The target is a histidine kinase from Alphaproteobacteria.

Target sequence: MSDKKELDVNAMPPSATELRQEVKKRESEEAKKQAKAKSVQEQKIADFAEDFLKNHVGEADILAVRRAVAAAVENGKFEAMVYTFSSDLCSDSGRAINSGDKSWPDTLQGKAKEFYDRYQKFGKPQGFRLKAMIISFPNGMPGDVGFFLNWGSDLGS

Starting minibinder sequence: SEEEKKEERKELIKFGNKILAKLGKYPEVSKELLEEVKKLFKEVVKMISEEKFQALKGFVKVMKKFAEQEEGQSLLLKKFLEVLKKLAKEAAQ

Predicted complex (target, then binder):
């Protein structure tokens, strides 16, 4: 036996004013979402351009590497990520790095190339090894590259 | 070879101009700024060293991804102008 009531036909329906206010509220909420998304996008553009405009390894980058290594050592690790950049900045869009091709250093350009050159000059003679890896895959495609310094005994031989 | 390098620069100009044309479809993008960027881009690509050219090629590839988004087109164009001005200044020593 059903005991479900029929709809209450005496319930006050929303007024036209209430419906107009609800539409305006939804438009305002959508505008806020779009403004937030725009701000995030513009910050990404600004950060990208600023990184390119610097174009070289500076004192701050060197200090960041030292801090990353020191933190890794403090945590008992033998490896630290010391630099990241977009794979699209590689001459082959990150293909050699992604496939583990030994020629991957030849694909480096700009600041990433300078990082690698400084590793070759200063890091390698001190026993460090440098590894490059794709660290993100947005939409399944190679994204950022990470450089990792390694000082463990069983990786570089 | 010098011929391959010249062709590569022509290809980058074509590629970049397609991106600029896409940006020009947005009403918030200044037509005057767009023309300034197009002119300077062509000049910069022709004058910069091979090292700077490879760096600019990478920048333009990433810029394409930003240009495909619905937001930030005017800012992207302004930032591209800043990059081109810096490269032109460095090429002039």
């Amino acid at each position: 036996m059903s005991d479900k009531k029929e709809l209450d036909v005496n319930a006050m329906p929303p007024s036209a004013t209430e419906l107009r206010q609800e539409v305006k509220k939804r438009e305002s909420e959508e505008a806020k979402k779009q403004a937030k998304a725009k701000s995030v996008q513009e910050q990404k553009i600004a950060d990208f351009a600023e990184d390119f405009l610097k174009n070289h390894v500076g004192e701050a980058d060197i200090l960041a590497v030292r801090r990353a290594v020191a933190a890794a050592v403090e945590n008992g690790k033998f490896e630290a990520m010391v630099y990241t950049f977009s794979s699209d900045l590689c001459s082959d869009s990150g293909r050699a790095i992604n496939s583990g091709d030994k020629s991957w250093p030849d694909t480096l350009q700009g600041k990433a190339k300078e990082f690698y050159d400084r590793y070759q000059k200063f890091g390698k003679p001190q026993g460090f090894r440098l590894k490059a890896m794709i660290i993100s895959f947005p939409n399944g495609m190679p994204g950022d590259v990470g450089f990792f310094l390694n000082w463990g005994s069983d990786l570089g031989s | 070879s010098e011929e391959e390098k010249k062709e590569e620069r022509k290809e980058l100009i074509k590629f970049g101009n397609k991106i600029l044309a896409k940006l020009g479809k947005y009403p918030e993008v200044s037509k005057e700024l767009l023309e300034e960027v197009k002119k300077l881009f062509k000049e910069v690509v022709k004058m910069i060293s091979e090292e700077k050219f490879q760096a600019l090629k990478g920048f333009v590839k990433v810029m394409k991804k930003f240009a495909e988004q619905e937001e930030g087109q005017s800012l992207l164009l302004k930032k591209f102008l800043e990059v081109l001005k810096k490269l032109a200044k460095e090429a002039a020593q």

All structures and binding effects described here are computed, not measured.

What does the binder change L76A do to a helix 4 leucine that rests against target I45?

It is predicted to diminish binding sharply, and no reliable bound arrangement emerges. Alanine is probably too short to cover the nonpolar side chain of I45. The starting design remains the current lead.

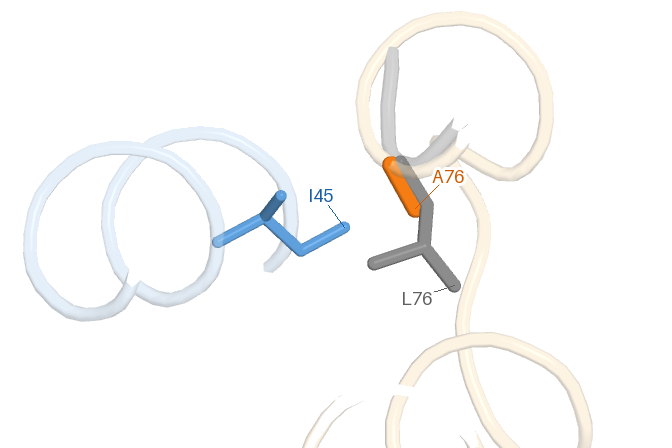
L76A overlaid on the earlier pose near target I45, with the old side chain gray, the new one orange and the target residue blue. The close-ups each come from a single predicted structure, whose polar contacts are dashed; the text counts only contacts that most of the models share.

Binder L56 in helix 3 and L87 in helix 4 each graze target F52. How does a mutant with L56F and L87I compare?

Predicted binding is about the same, so neither change is kept. Both new side chains still only graze F52, while binder A55 loses its contact with it. These positions seem peripheral.

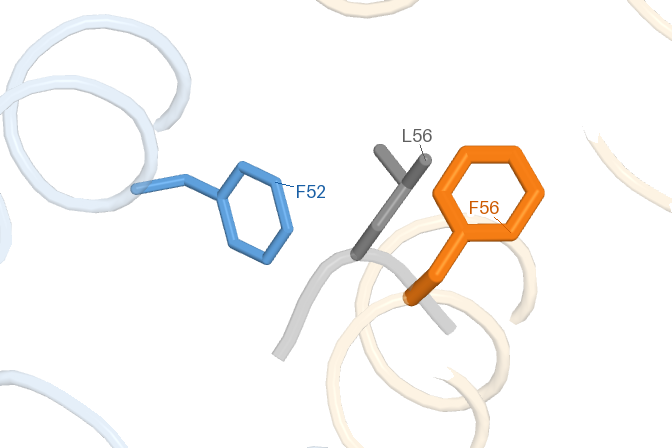
L56F beside target F52.

Binder Q54 in helix 3 brushes target Q109, and V83 in helix 4 nestles against target F52 and L53. What follows from Q54E with V83R?

The pair is expected to reduce affinity greatly and is dropped. The binder cannot be placed with confidence. A long, charged arginine plausibly suits this nonpolar patch poorly, though Q54E may contribute.

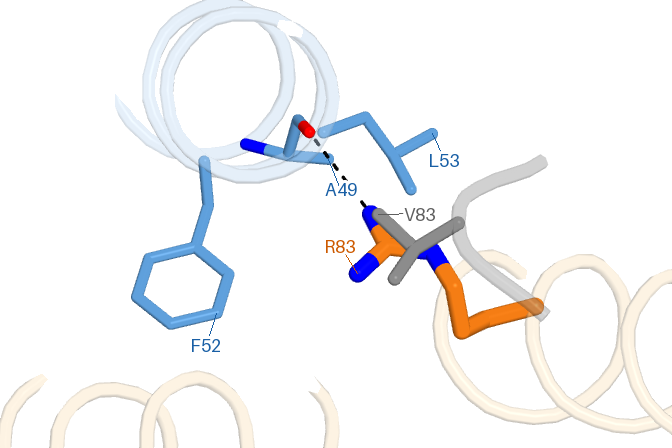
V83R with target A49, F52 and L53.

What if the same valine, lying against target F52 and L53, undergoes V83G alone?

This mutant is a far poorer predicted binder, with no dependable docked structure. Glycine removes the side chain and tends to destabilize helices, and either effect could explain the loss.

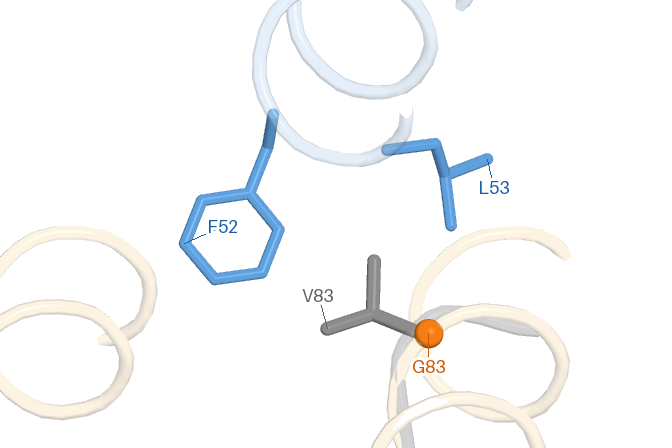
V83G overlaid on the earlier pose, with target F52 and L53.

Binder F66 in helix 3 sits against target K44, I45 and F48. How does F66L fare?

A large drop in affinity is expected, and the binding geometry becomes uncertain. Leucine is still hydrophobic, which suggests that this site depends on the size or flat shape of the phenyl ring.

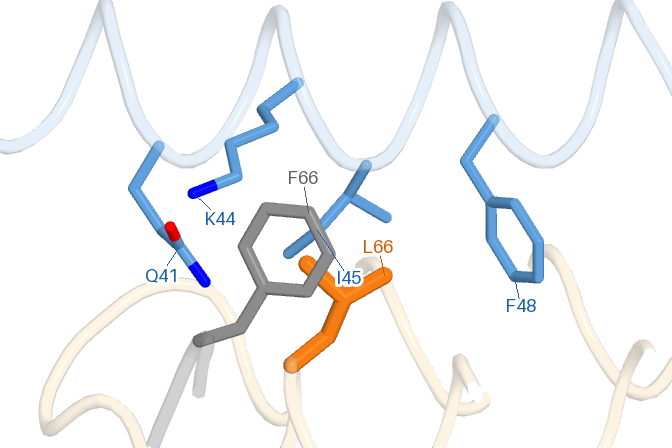
F66L among target Q41, K44, I45 and F48.

In binder helix 3, A55 meets target F52, and F59 meets target F48 and F52. What is the effect of A55Q with F59D?

Together they are predicted to diminish binding severely, leaving no trustworthy model of the complex. Both put polar groups against aromatic rings, a likely mismatch, but this mutant cannot separate their effects.

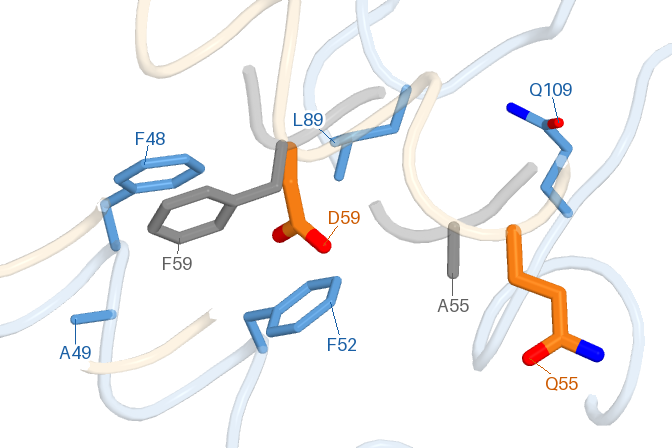
F59D and A55Q overlaid on the earlier pose, with target F48, A49, F52, L89 and Q109.

What about F59D by itself, replacing the ring that lies on target F48 and F52?

Again the mutant is a much poorer predicted binder that finds no convincing placement. F59D is thus enough for a large loss without A55Q, presumably because it removes ring packing and brings a charge onto a greasy surface.

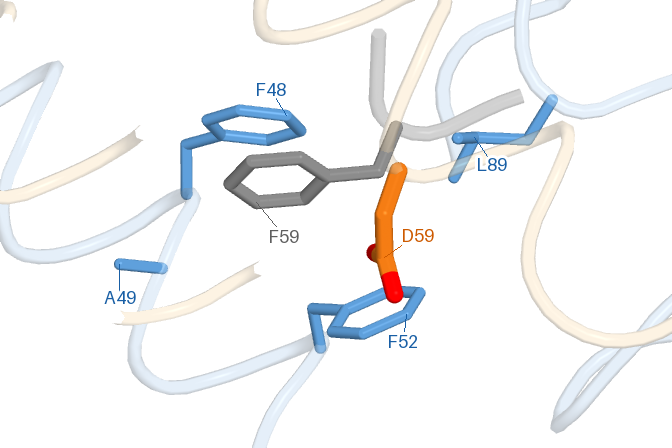
F59D overlaid on the earlier pose, with target F48, A49, F52 and L89.

Binder K61 in helix 3 leans on target D88, and K79 in helix 4 lies across target A46 and A49. What comes of K61R with K79F?

The combination is expected to reduce affinity steeply and is set aside. Its bound position is unresolved. A rigid ring may fit badly where flexible lysine passes close to the target helix, but this mutant alone cannot assign blame.

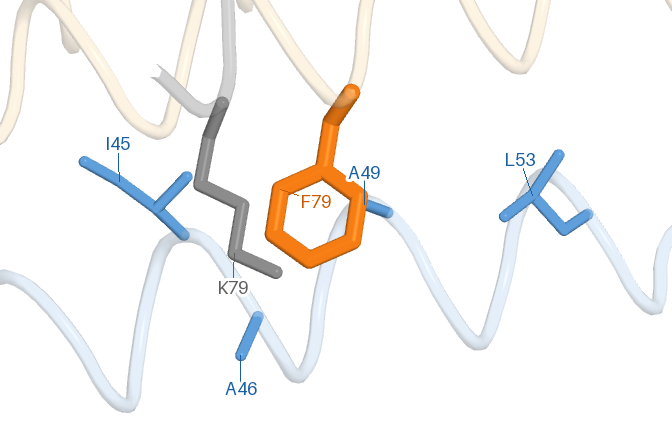
K79F near target I45, A46, A49 and L53.

Binder G72, in the loop between helices 3 and 4, makes glancing contact with target E42 and I45. What does G72K do?

Predicted binding falls a long way, and no clear binding mode remains. Lysine may crowd the target, or the loop may need backbone angles that glycine adopts more easily.

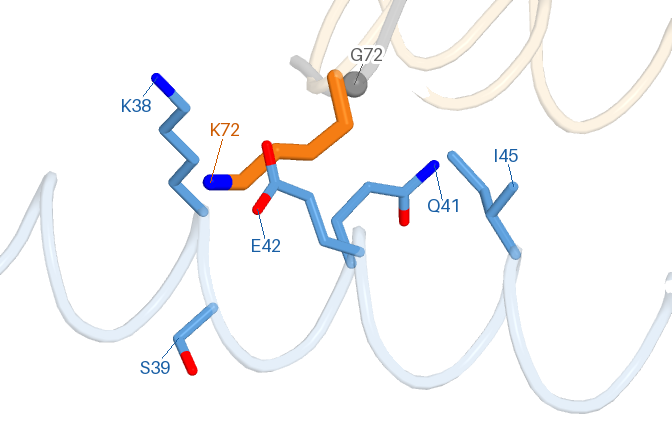
G72K overlaid on the earlier pose, with target K38, S39, Q41, E42 and I45.

Binder K65 in helix 3 forms a salt bridge with target D88. How does K65Q compare with the current lead, still the starting design?

It is a poorer predicted binder. Glutamine makes no lasting target contact; elsewhere, binder V62 leaves target L89 and binder L87 settles against target F52. Losing the charge pairing and reach of lysine is the likely cost.

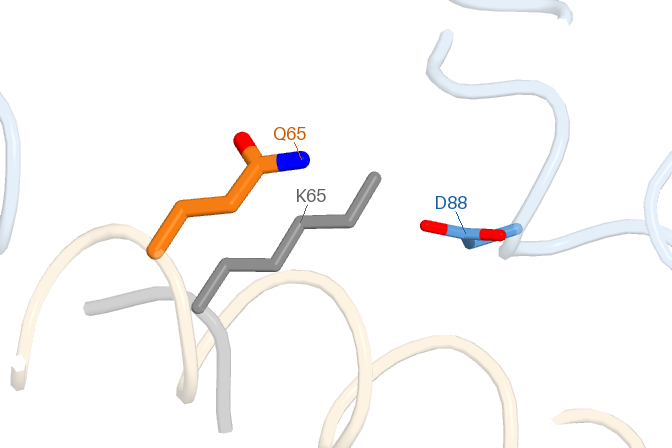
K65Q beside target D88.

Binder A55 rests its methyl group on target F52. What happens with A55L?

This change is predicted to boost binding, and the mutant becomes the current lead. Leucine keeps the F52 contact and also reaches target Q109, probably filling space that alanine leaves open.

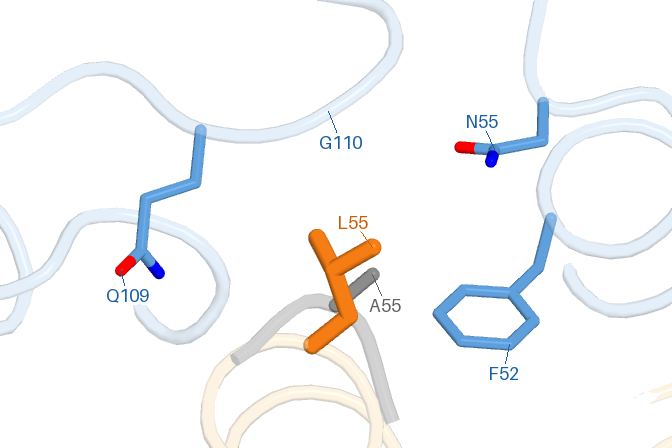
A55L with target F52, N55, Q109 and G110.

In the current lead, binder K61 touches target D88 and hydrogen bonds to target S93. What does K61R do alone?

It is expected to enhance affinity and joins A55L in the current lead. Arginine retains both contacts and adds hydrogen bonds to the backbone of target D88 and C90, while binder K65 gains one to the backbone of target P142. Arginine's broad, donor-rich tip likely suits this polar edge. The result also points to K79F as the trouble in the earlier pair, although that mutant lacks A55L.

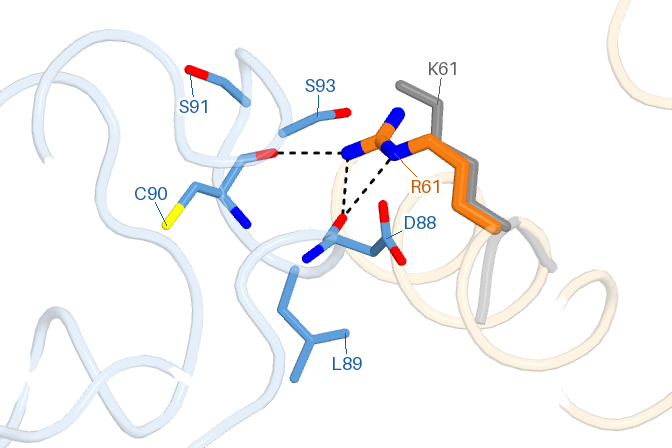
K61R with target D88, L89, C90, S91 and S93.

Binder K52 in helix 3 only just reaches target N55. What is the result of K52Y?

The change is predicted to diminish binding and is not kept. Tyrosine engages N55 no more closely, and binder K65 loses its hydrogen bond to the backbone of target P142. The local contacts offer no clear explanation.

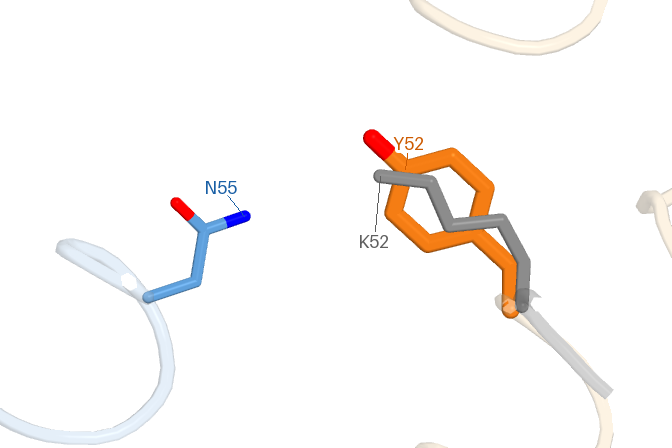
K52Y beside target N55.

Binder F59 lies against target F48 and F52. How does F59I turn out?

This mutant is a far poorer predicted binder, so phenylalanine stays. Isoleucine still touches both rings, and binder V62, K79 and E82 even gain contacts with target D88, I45 and L53, respectively. The contacts do not account for the loss; perhaps a branched side chain cannot match the close fit between aromatic rings.

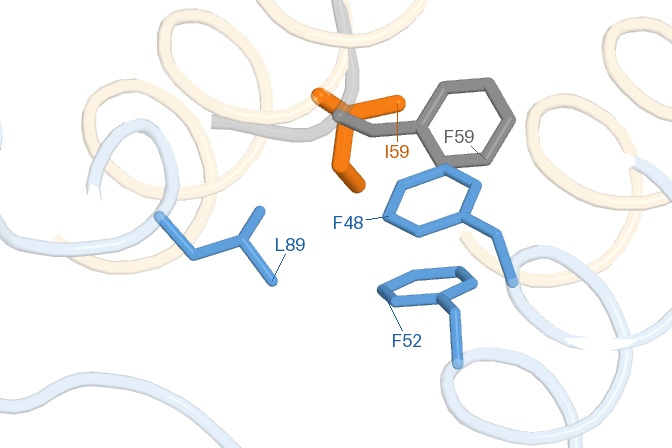
F59I with target F48, F52 and L89.

Binder R61 hydrogen bonds to target S93 and the backbone of D88 and C90, while binder F66 presses on target K44, I45 and F48. What do R61Y and F66Y do together?

They are expected to reduce affinity drastically, and both are discarded. No credible complex is obtained. Tyrosine at 61 probably cannot reproduce arginine's hydrogen bonds, and a hydroxyl at 66 may be hard to bury, but their shares are unknown.

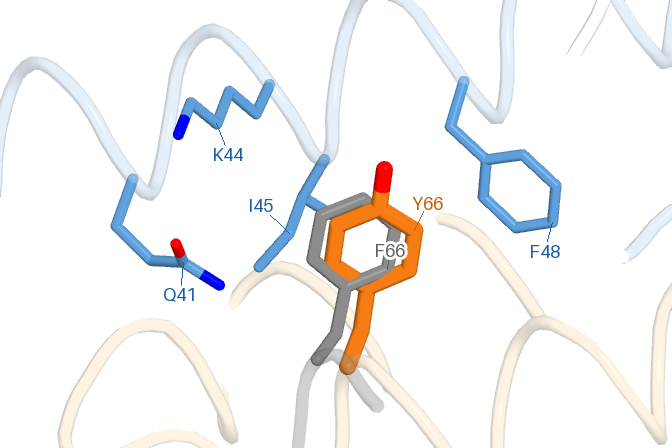
F66Y among target Q41, K44, I45 and F48.

Binder R61 has those same bonds to target D88, C90 and S93, and binder E71 in the loop lies along target K38 and Q41. What about R61M with E71Y?

The mutant is a better predicted binder and becomes the current lead, with A55L retained. Y71 contacts target A37 as well as K38 and Q41, whereas M61 merely skims target S91. Binder V62 gains contacts with target S91 and Q109, binder L55 loses Q109, and binder K65 trades its packing and salt bridge with target D88 for a hydrogen bond to that residue's backbone. Tyrosine's wider coverage of the target helix may explain the gain, but so may the rearrangement near position 61; neither change is tested alone.

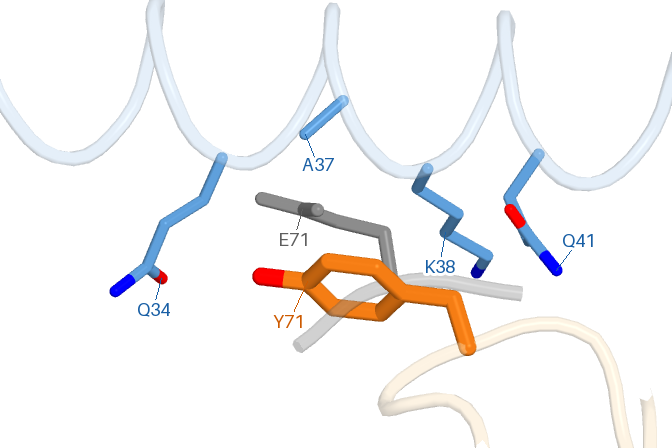
E71Y with target Q34, A37, K38 and Q41.

Binder M61 skims target S91, and L75 in helix 4 rests on target E42 and I45. What results from M61R with L75F?

Expected affinity is essentially unchanged, so the current lead keeps M61 and L75. Arginine now hydrogen bonds to the backbone of target D106, and F75 adds target A46 to leucine's contacts. Binder L55 also picks up target K113 and E114, and binder K79 picks up target I45. The added contacts may be worth little, or the two changes may offset each other.

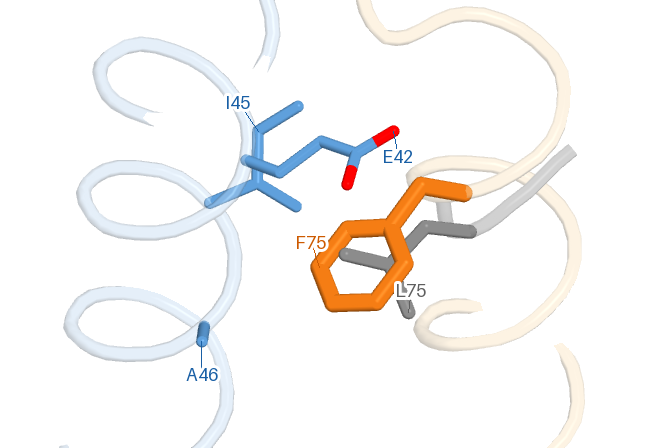
L75F with target E42, I45 and A46.

Binder Q54 now lightly touches target K113. What does Q54R do?

It is predicted to diminish binding and is left out. Arginine forms a salt bridge with target D117 but also sits near the positive charge of K113, and the repulsion may outweigh the attraction.

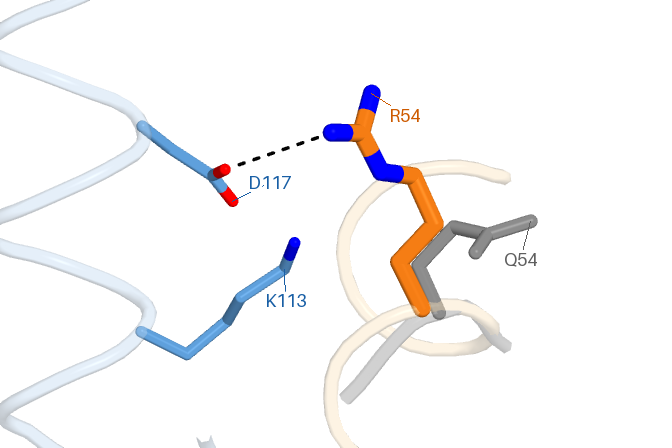
Q54R with target K113 and D117.

The best design overall carries A55L, K61M and E71Y relative to the start. It is a far better predicted binder than the starting design, and its interface is modelled with confidence.

Final sequence: SEEEKKEERKELIKFGNKILAKLGKYPEVSKELLEEVKKLFKEVVKMISEEKFQLLKGFVMVMKKFAEQEYGQSLLLKKFLEVLKKLAKEAAQ

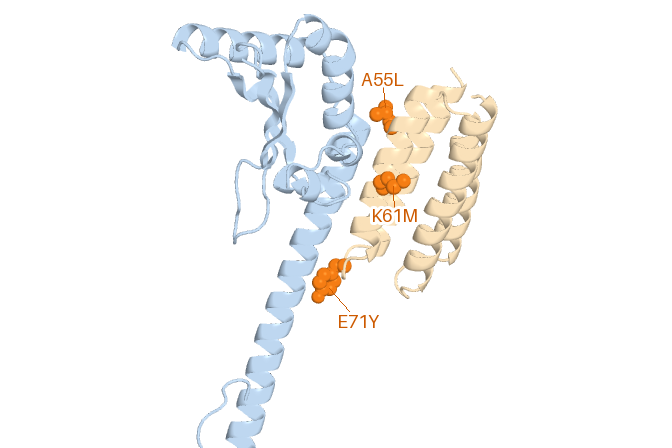
The whole final complex, with the target pale blue, the binder pale orange and side chains that differ from the start as orange spheres.

The predictions favor a binder whose helices 3 and 4 fit closely over the nonpolar stripe of target I45, F48, F52 and L53. On the binder, that means phenylalanine at 59 and 66, where even the aliphatic replacements tried are costly, with leucine at 76 and valine at 83. Leucine is preferred to alanine at 55, beside target F52.

At the edges, the predictions favor lysine at binder position 65, reaching toward target D88, and glycine at 72 in the loop. Arginine improves on lysine at 61, yet methionine also serves there when paired with tyrosine at 71, which covers target A37, K38 and Q41.

They disfavor shrinking the binder's core side chains or putting charges among them, as well as tyrosine at binder position 52, arginine at 54 next to target K113, and probably a bulky ring at 79. On this target, side chains that match the surface in shape and chemistry appear to matter more for predicted binding than added contacts do.